Q: How can a nanobody grip a surface where hydrophobic side chains lie among both acidic and basic ones? The target is a DUF3939 domain-containing protein from Bacillaceae.

Target sequence: MFWSKRKKKKKQYPFIDVTIQDVRNAVITFSDRLSKGVFTTILVNEDNSIDFEQLAHIIGGIPTKNFYMSKETFDIFEEEEKEIPATLDSVQRAVDGYVKQFKQPPIITFDPNFRVNYHVLMQEGFLDFRPDIPLYIHKDGMITHIKPSK

Starting nanobody, numbered sequentially rather than by an antibody scheme: EVQLVESGGGLVQAGGSLRLFCAASGFTVSDYNTSWLRQAPGKRREWVALINVYGMTDYADSVKDRFTISRDNAKNTVSLQMNSLKPEDTAIYFCARWEGRKGGILPNPARYWGQGTQVTVSS

Backbone model:
């Protein structure tokens, strides 16, 4: 049937095995090529999974493993940690709201690691659940799941 | 329309000082992280200084203790005071607003920037 040939999808990419660092590098490259005002979050699906169809031309294939990214911090995770990016997104928004209202970060008092104080976020109505991992506030205002070393 | 306009660049002798200004329009400067970036001839653009939405500041090691970033919310401006200038500081300096209000792990999260202002430090 001759009309069916007009829908030829030229670019098909092989399935490949990649490291999390390969994915990070591809996201950085993609972000550097974005037009003014276009956000990197265009890569992130509703379930925090990364849309590799948009990255395939950079990576040279479609990863055989799933990877997940926080919309707020751009931290990338493998399947085993796929719940962490949703937690990061919720807590970062709560921290931002708290700082806008109270003009100070919601940090546990006298904590040398600047741990996020979930109690005050929940008490003030910015967060409606208690995260089960500790999160920390970095100097740039971003939260991180990585405990600061010094 | 989001715009950033840098000014205050010029020629200065080593050991001298300059103050750069960044005029923001189309957004409130205190709602976003703002960085100063610089690019020397033949080199990649590098990060210099940050002031975040919380008012916290950070600096590249090469300029720490010599440069000071500050924000004037009434004028909707960010400035960079540069002291003890060295020939190595010669570059075009850009004022940049980060993606949304946060940059995250992106090494260069700047999504809006101006045309830059030239700083030239003679020996």

A: It has to cover nonpolar patches while leaving charged groups either paired or exposed to water. All structures and outcomes here are computed rather than measured, so real binding may differ.

Q: Round 1 is M56W, in CDR2. What happens?

A: Predicted binding is improved. The starting nanobody has no reliable placement, whereas W56 now rests against target P105, F114, I137 and K139. The broad indole probably covers this mostly nonpolar patch better than flexible methionine. This becomes the reference, the design that subsequent mutations build on.

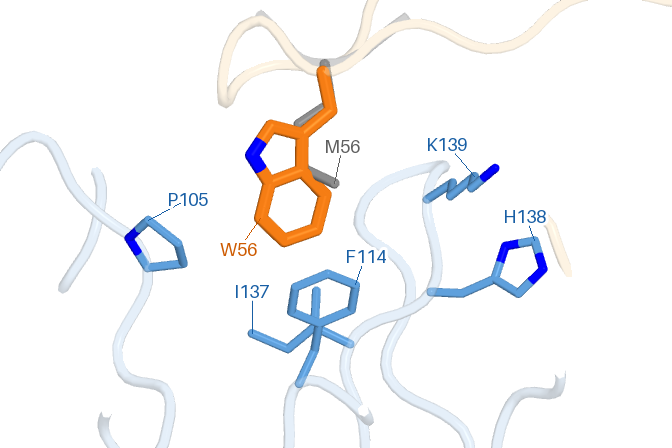
M56W beside target P105, F114, I137 and K139, with the old side chain gray, the new one orange and target residues blue. These views use one predicted model apiece and draw its polar contacts as dashes; the text follows the consensus of the predictions, so the two can differ.

Q: Round 2 combines K102R, L106F and P109F in CDR3. How do they fare?

A: They are predicted to be neutral, so the reference stays. R102 settles against target M142 and F109 reaches target F74, but binder positions 105 and 106 both leave F74. Gains and losses may cancel.

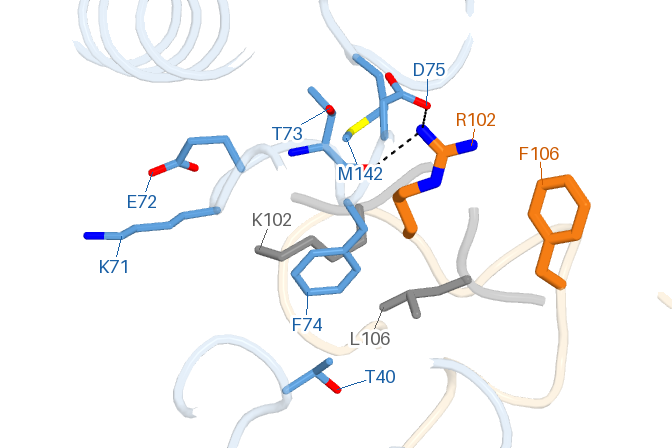
K102R and L106F near target F74, D75 and M142.

Q: What about Y54W with R101G in round 3?

A: Predicted binding is essentially unchanged, and neither is kept. W54 covers much the same patch as tyrosine, trading target P105 for V95. G101 gives up arginine's salt bridge to target D96 and its hydrogen bond to the G141 backbone.

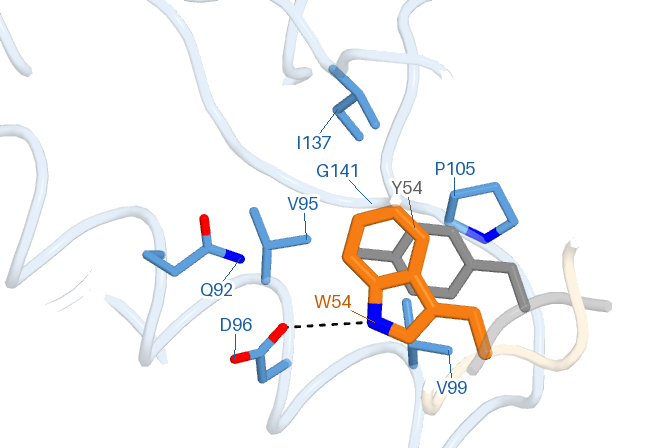
Y54W among target V95, V99, I137 and G141.

Q: And Y54W, G103V and L106F in round 4?

A: This set is predicted to boost binding and becomes the reference. In a shifted pose, W54 adds target Q104 to tyrosine's contacts, V103 meets target T73 and F74 where glycine only grazed M142, and F106 extends from target F74 to I28, S31 and T40. Binder D31 also gains a salt bridge to target K103. Greater nonpolar coverage may explain the gain, but no mutation is isolated.

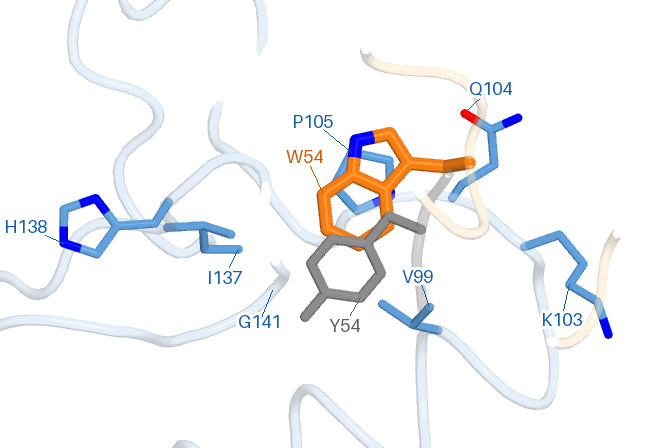
Y54W with target V99, Q104, P105 and I137.

Q: Round 5 brings N52T, R101G and K102R. What follows?

A: Predicted binding is greatly improved, and all three carry forward. The pose shifts again. Where lysine simply lay against target D140, R102 forms salt bridges with D75 and D140 and hydrogen-bonds to the I143 backbone. G101 gives up salt bridges to target E72 and D96 but makes a backbone-to-backbone hydrogen bond with E72, while T52 loses a bond to the target K139 backbone. Arginine's multiple donors plausibly suit this acidic spot, though the credit belongs to the set.

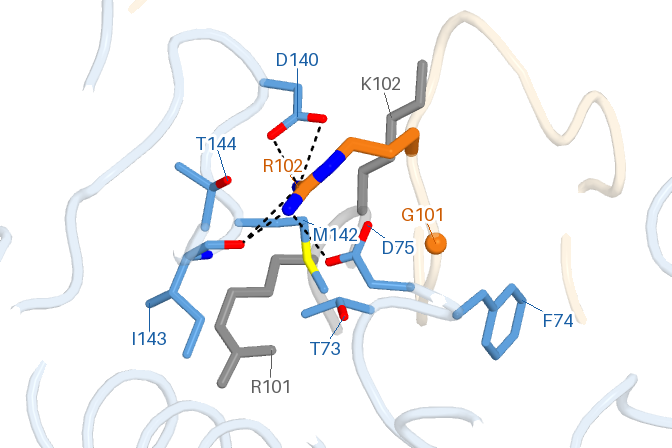
R101G and K102R near target D75, D140 and I143, with the old binder laid onto the new pose.

Q: How about V53P, G101P and I105K in round 6?

A: They are predicted to be strongly deleterious and are dropped. P53 loses target K103, and P101, which has no amide hydrogen, loses the bond to target E72. K105 exchanges packing on target I28 for a salt bridge with D75, apparently too little compensation.

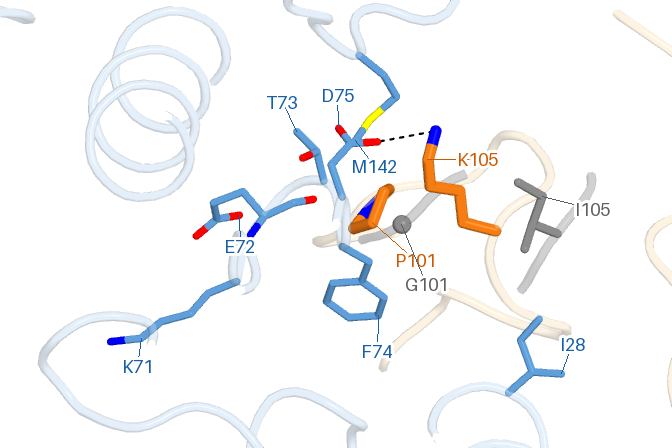
G101P and I105K near target I28, E72 and D75.

Q: Round 7 is L50N alone. What does it do?

A: It is predicted to be neutral, so leucine stays. A hydrogen bond to the backbone of target D140 replaces packing against that residue, seemingly an even trade.

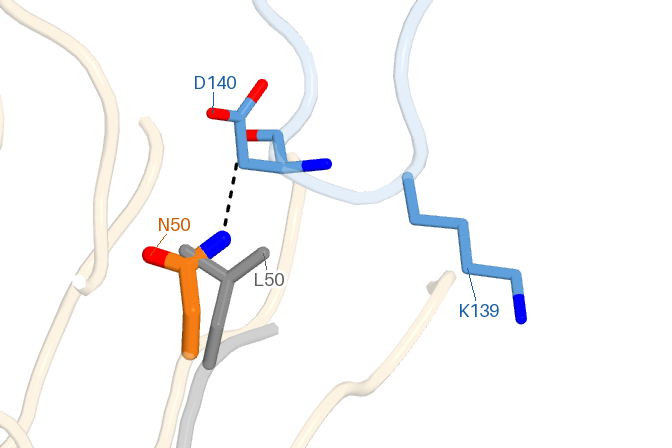
L50N beside target K139 and D140.

Q: And G101N in round 8?

A: Predicted binding is sharply reduced, and glycine stays. The reference's backbone bond to target E72 gives way to no dependable pose at all. Arginine fitted here in earlier poses, so the need for glycine's small size or flexibility may be specific to the current one.

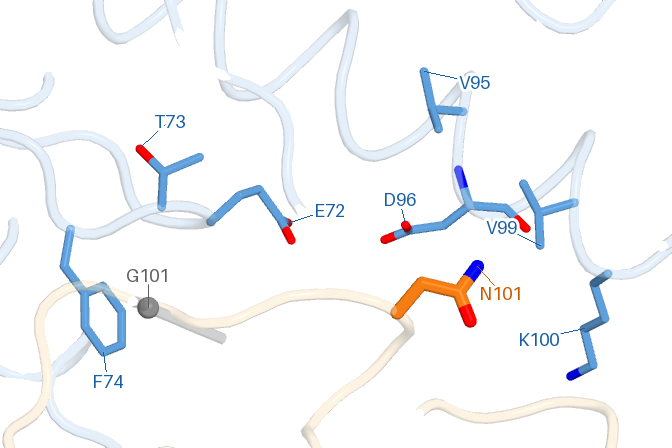
G101N laid onto the earlier design's pose, near target E72, T73 and D96.

Q: Round 9 has D31N, T52S and A110R. What is the result?

A: They are predicted to diminish binding greatly and are discarded. N31 removes the charge that paired with target K103, while R110 adds bulk where alanine just brushed target F39. T52 only skimmed target G141. With no credible pose, the cause remains open.

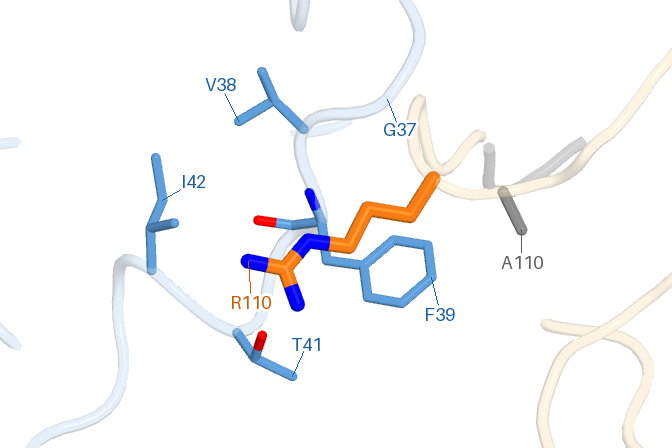
A110R laid onto the earlier design's pose, near target V38 and F39.

Q: What does D31E do in round 10?

A: It is predicted to be highly deleterious, so aspartate stays. E31 still touches target K100 but loses the K103 salt bridge, and binder K64 ends up near the like-charged target K139. The acid's reach seems to matter, since its charge is unchanged.

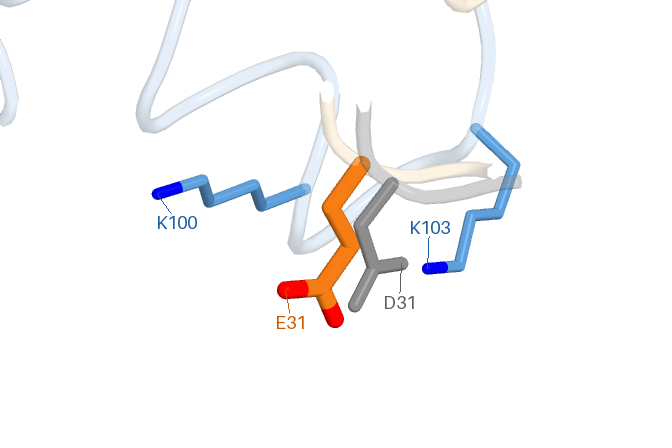
D31E beside target K100 and K103.

Q: And P107K in round 11?

A: Predicted binding is greatly reduced, with no trustworthy placement, and proline is retained. P107 only grazes target D32, so contacts explain little. Its rigid ring may help shape CDR3.

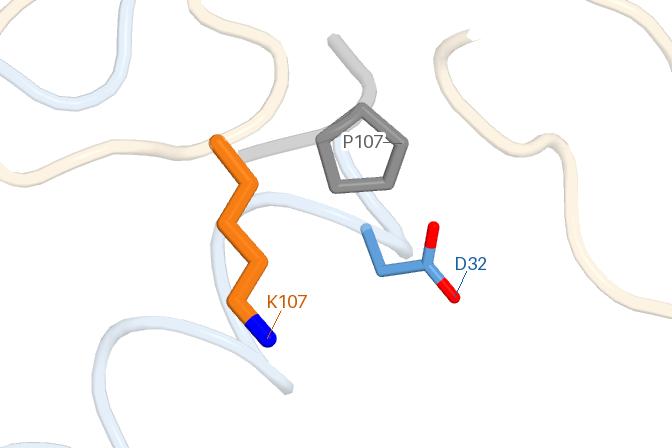
P107K laid onto the earlier design's pose, beside target D32.

Q: Round 12 combines D31W, E99Y and R111Y. How does that go?

A: The set is predicted to diminish binding severely and is not kept. It removes the acid facing target K103 and replaces two residues resting on target F39. No reliable pose emerges, and the effects cannot be separated.

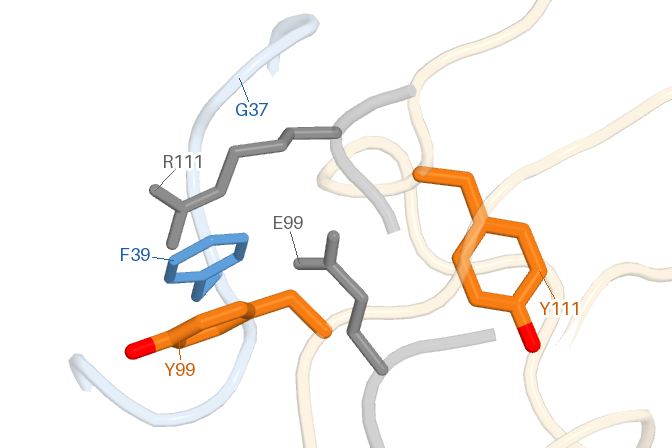
E99Y and R111Y near target G37 and F39.

Q: What about G101W in round 13?

A: This is predicted to be strongly deleterious, leaving the reference in place. The nanobody cannot be placed with confidence, possibly because an indole does not fit where the binder backbone approaches target E72.

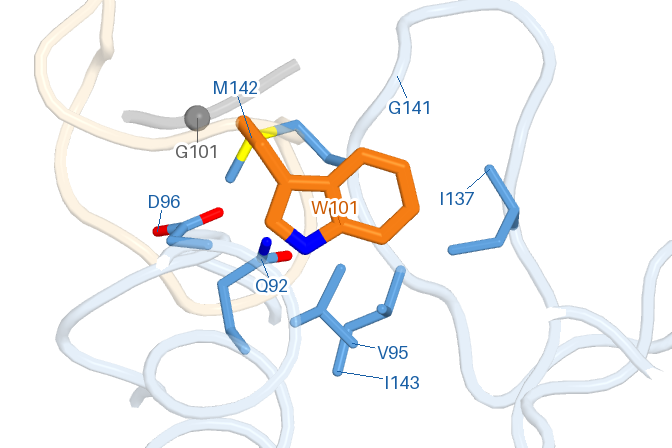
G101W laid onto the earlier design's pose, near target Q92, D96 and M142.

Q: And R102S in round 14?

A: Predicted binding is much reduced, with no convincing pose, so arginine stays. Short, uncharged serine presumably cannot span target D75, D140 and the I143 backbone. This single mutation supports a central role for R102.

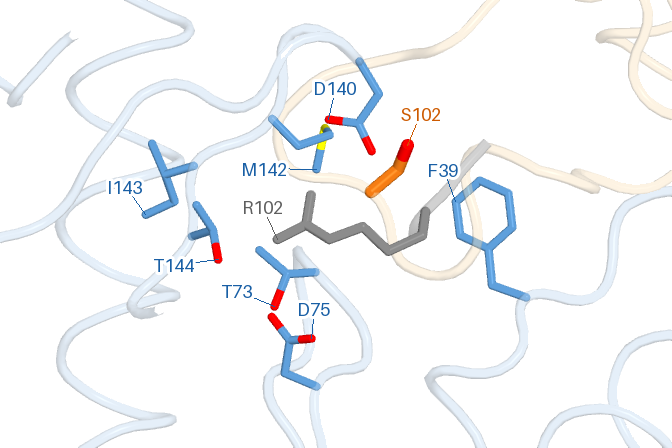
R102S laid onto the earlier design's pose, near target D75, D140 and I143.

Q: Round 15 pairs Y32R with L50E. What happens?

A: The pair is predicted to diminish binding sharply and is dropped. Its pose is uncertain, but Y32 lay near target K100 and L50 against target D140, so either replacement could bring like charges together.

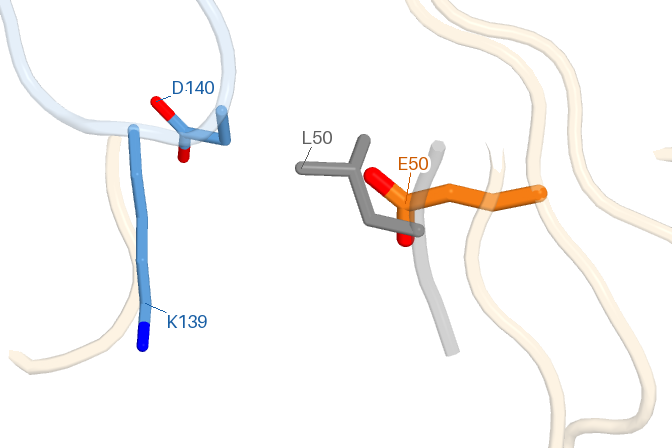
L50E beside target K139 and D140.

Q: And G104R with N108Q in round 16?

A: They are predicted to be beneficial and join the reference. Glycine had no lasting contact, while R104 sits near the like-charged target K139. Q108 brushes target S31 and L34 rather than S31 and V38. Binder W113 gains a backbone hydrogen bond to target K36, but binder D58 loses its salt bridge to K139. These contacts do not clearly explain the gain.

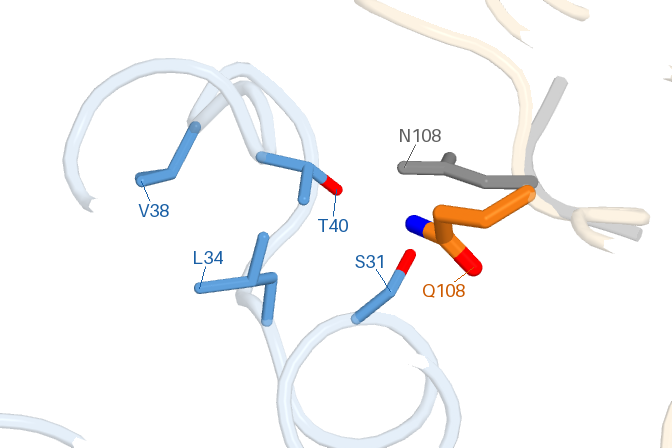
N108Q near target S31, L34 and V38.

Q: Which design is best overall?

A: The round 16 design, with a confidently modelled interface and greatly improved predicted binding over the start. It carries N52T, Y54W, M56W, R101G, K102R, G103V, G104R, L106F and N108Q.

Final sequence: EVQLVESGGGLVQAGGSLRLFCAASGFTVSDYNTSWLRQAPGKRREWVALITVWGWTDYADSVKDRFTISRDNAKNTVSLQMNSLKPEDTAIYFCARWEGGRVRIFPQPARYWGQGTQVTVSS

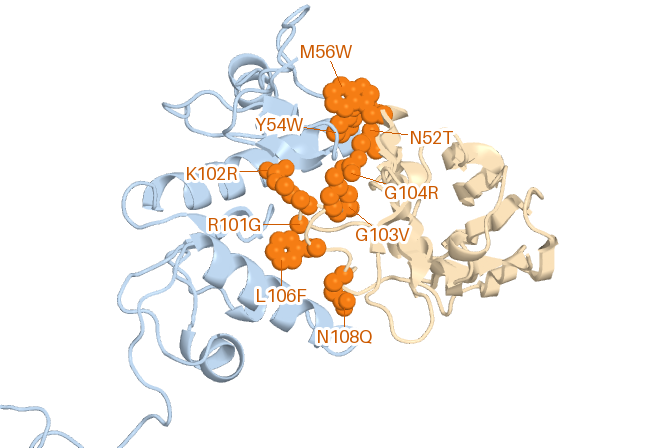
The final complex, with the target pale blue, the binder pale orange and side chains that differ from the start as orange spheres.

Q: So what does this target want from a binder?

A: The predictions favor aromatic side chains on its nonpolar patches: W54 and W56 over target V99, P105, F114 and I137, and F106 against target V27, I28 and F74. Of these, only W56 is tested alone. They also favor precisely placed charges, with R102 between target D75 and D140 and the short acid D31 at target K103, plus glycine at 101 against the target E72 backbone. In this pose, they argue against adding a side chain at 101, lengthening D31, replacing R102 or P107 and, less certainly, putting an acid beside target D140.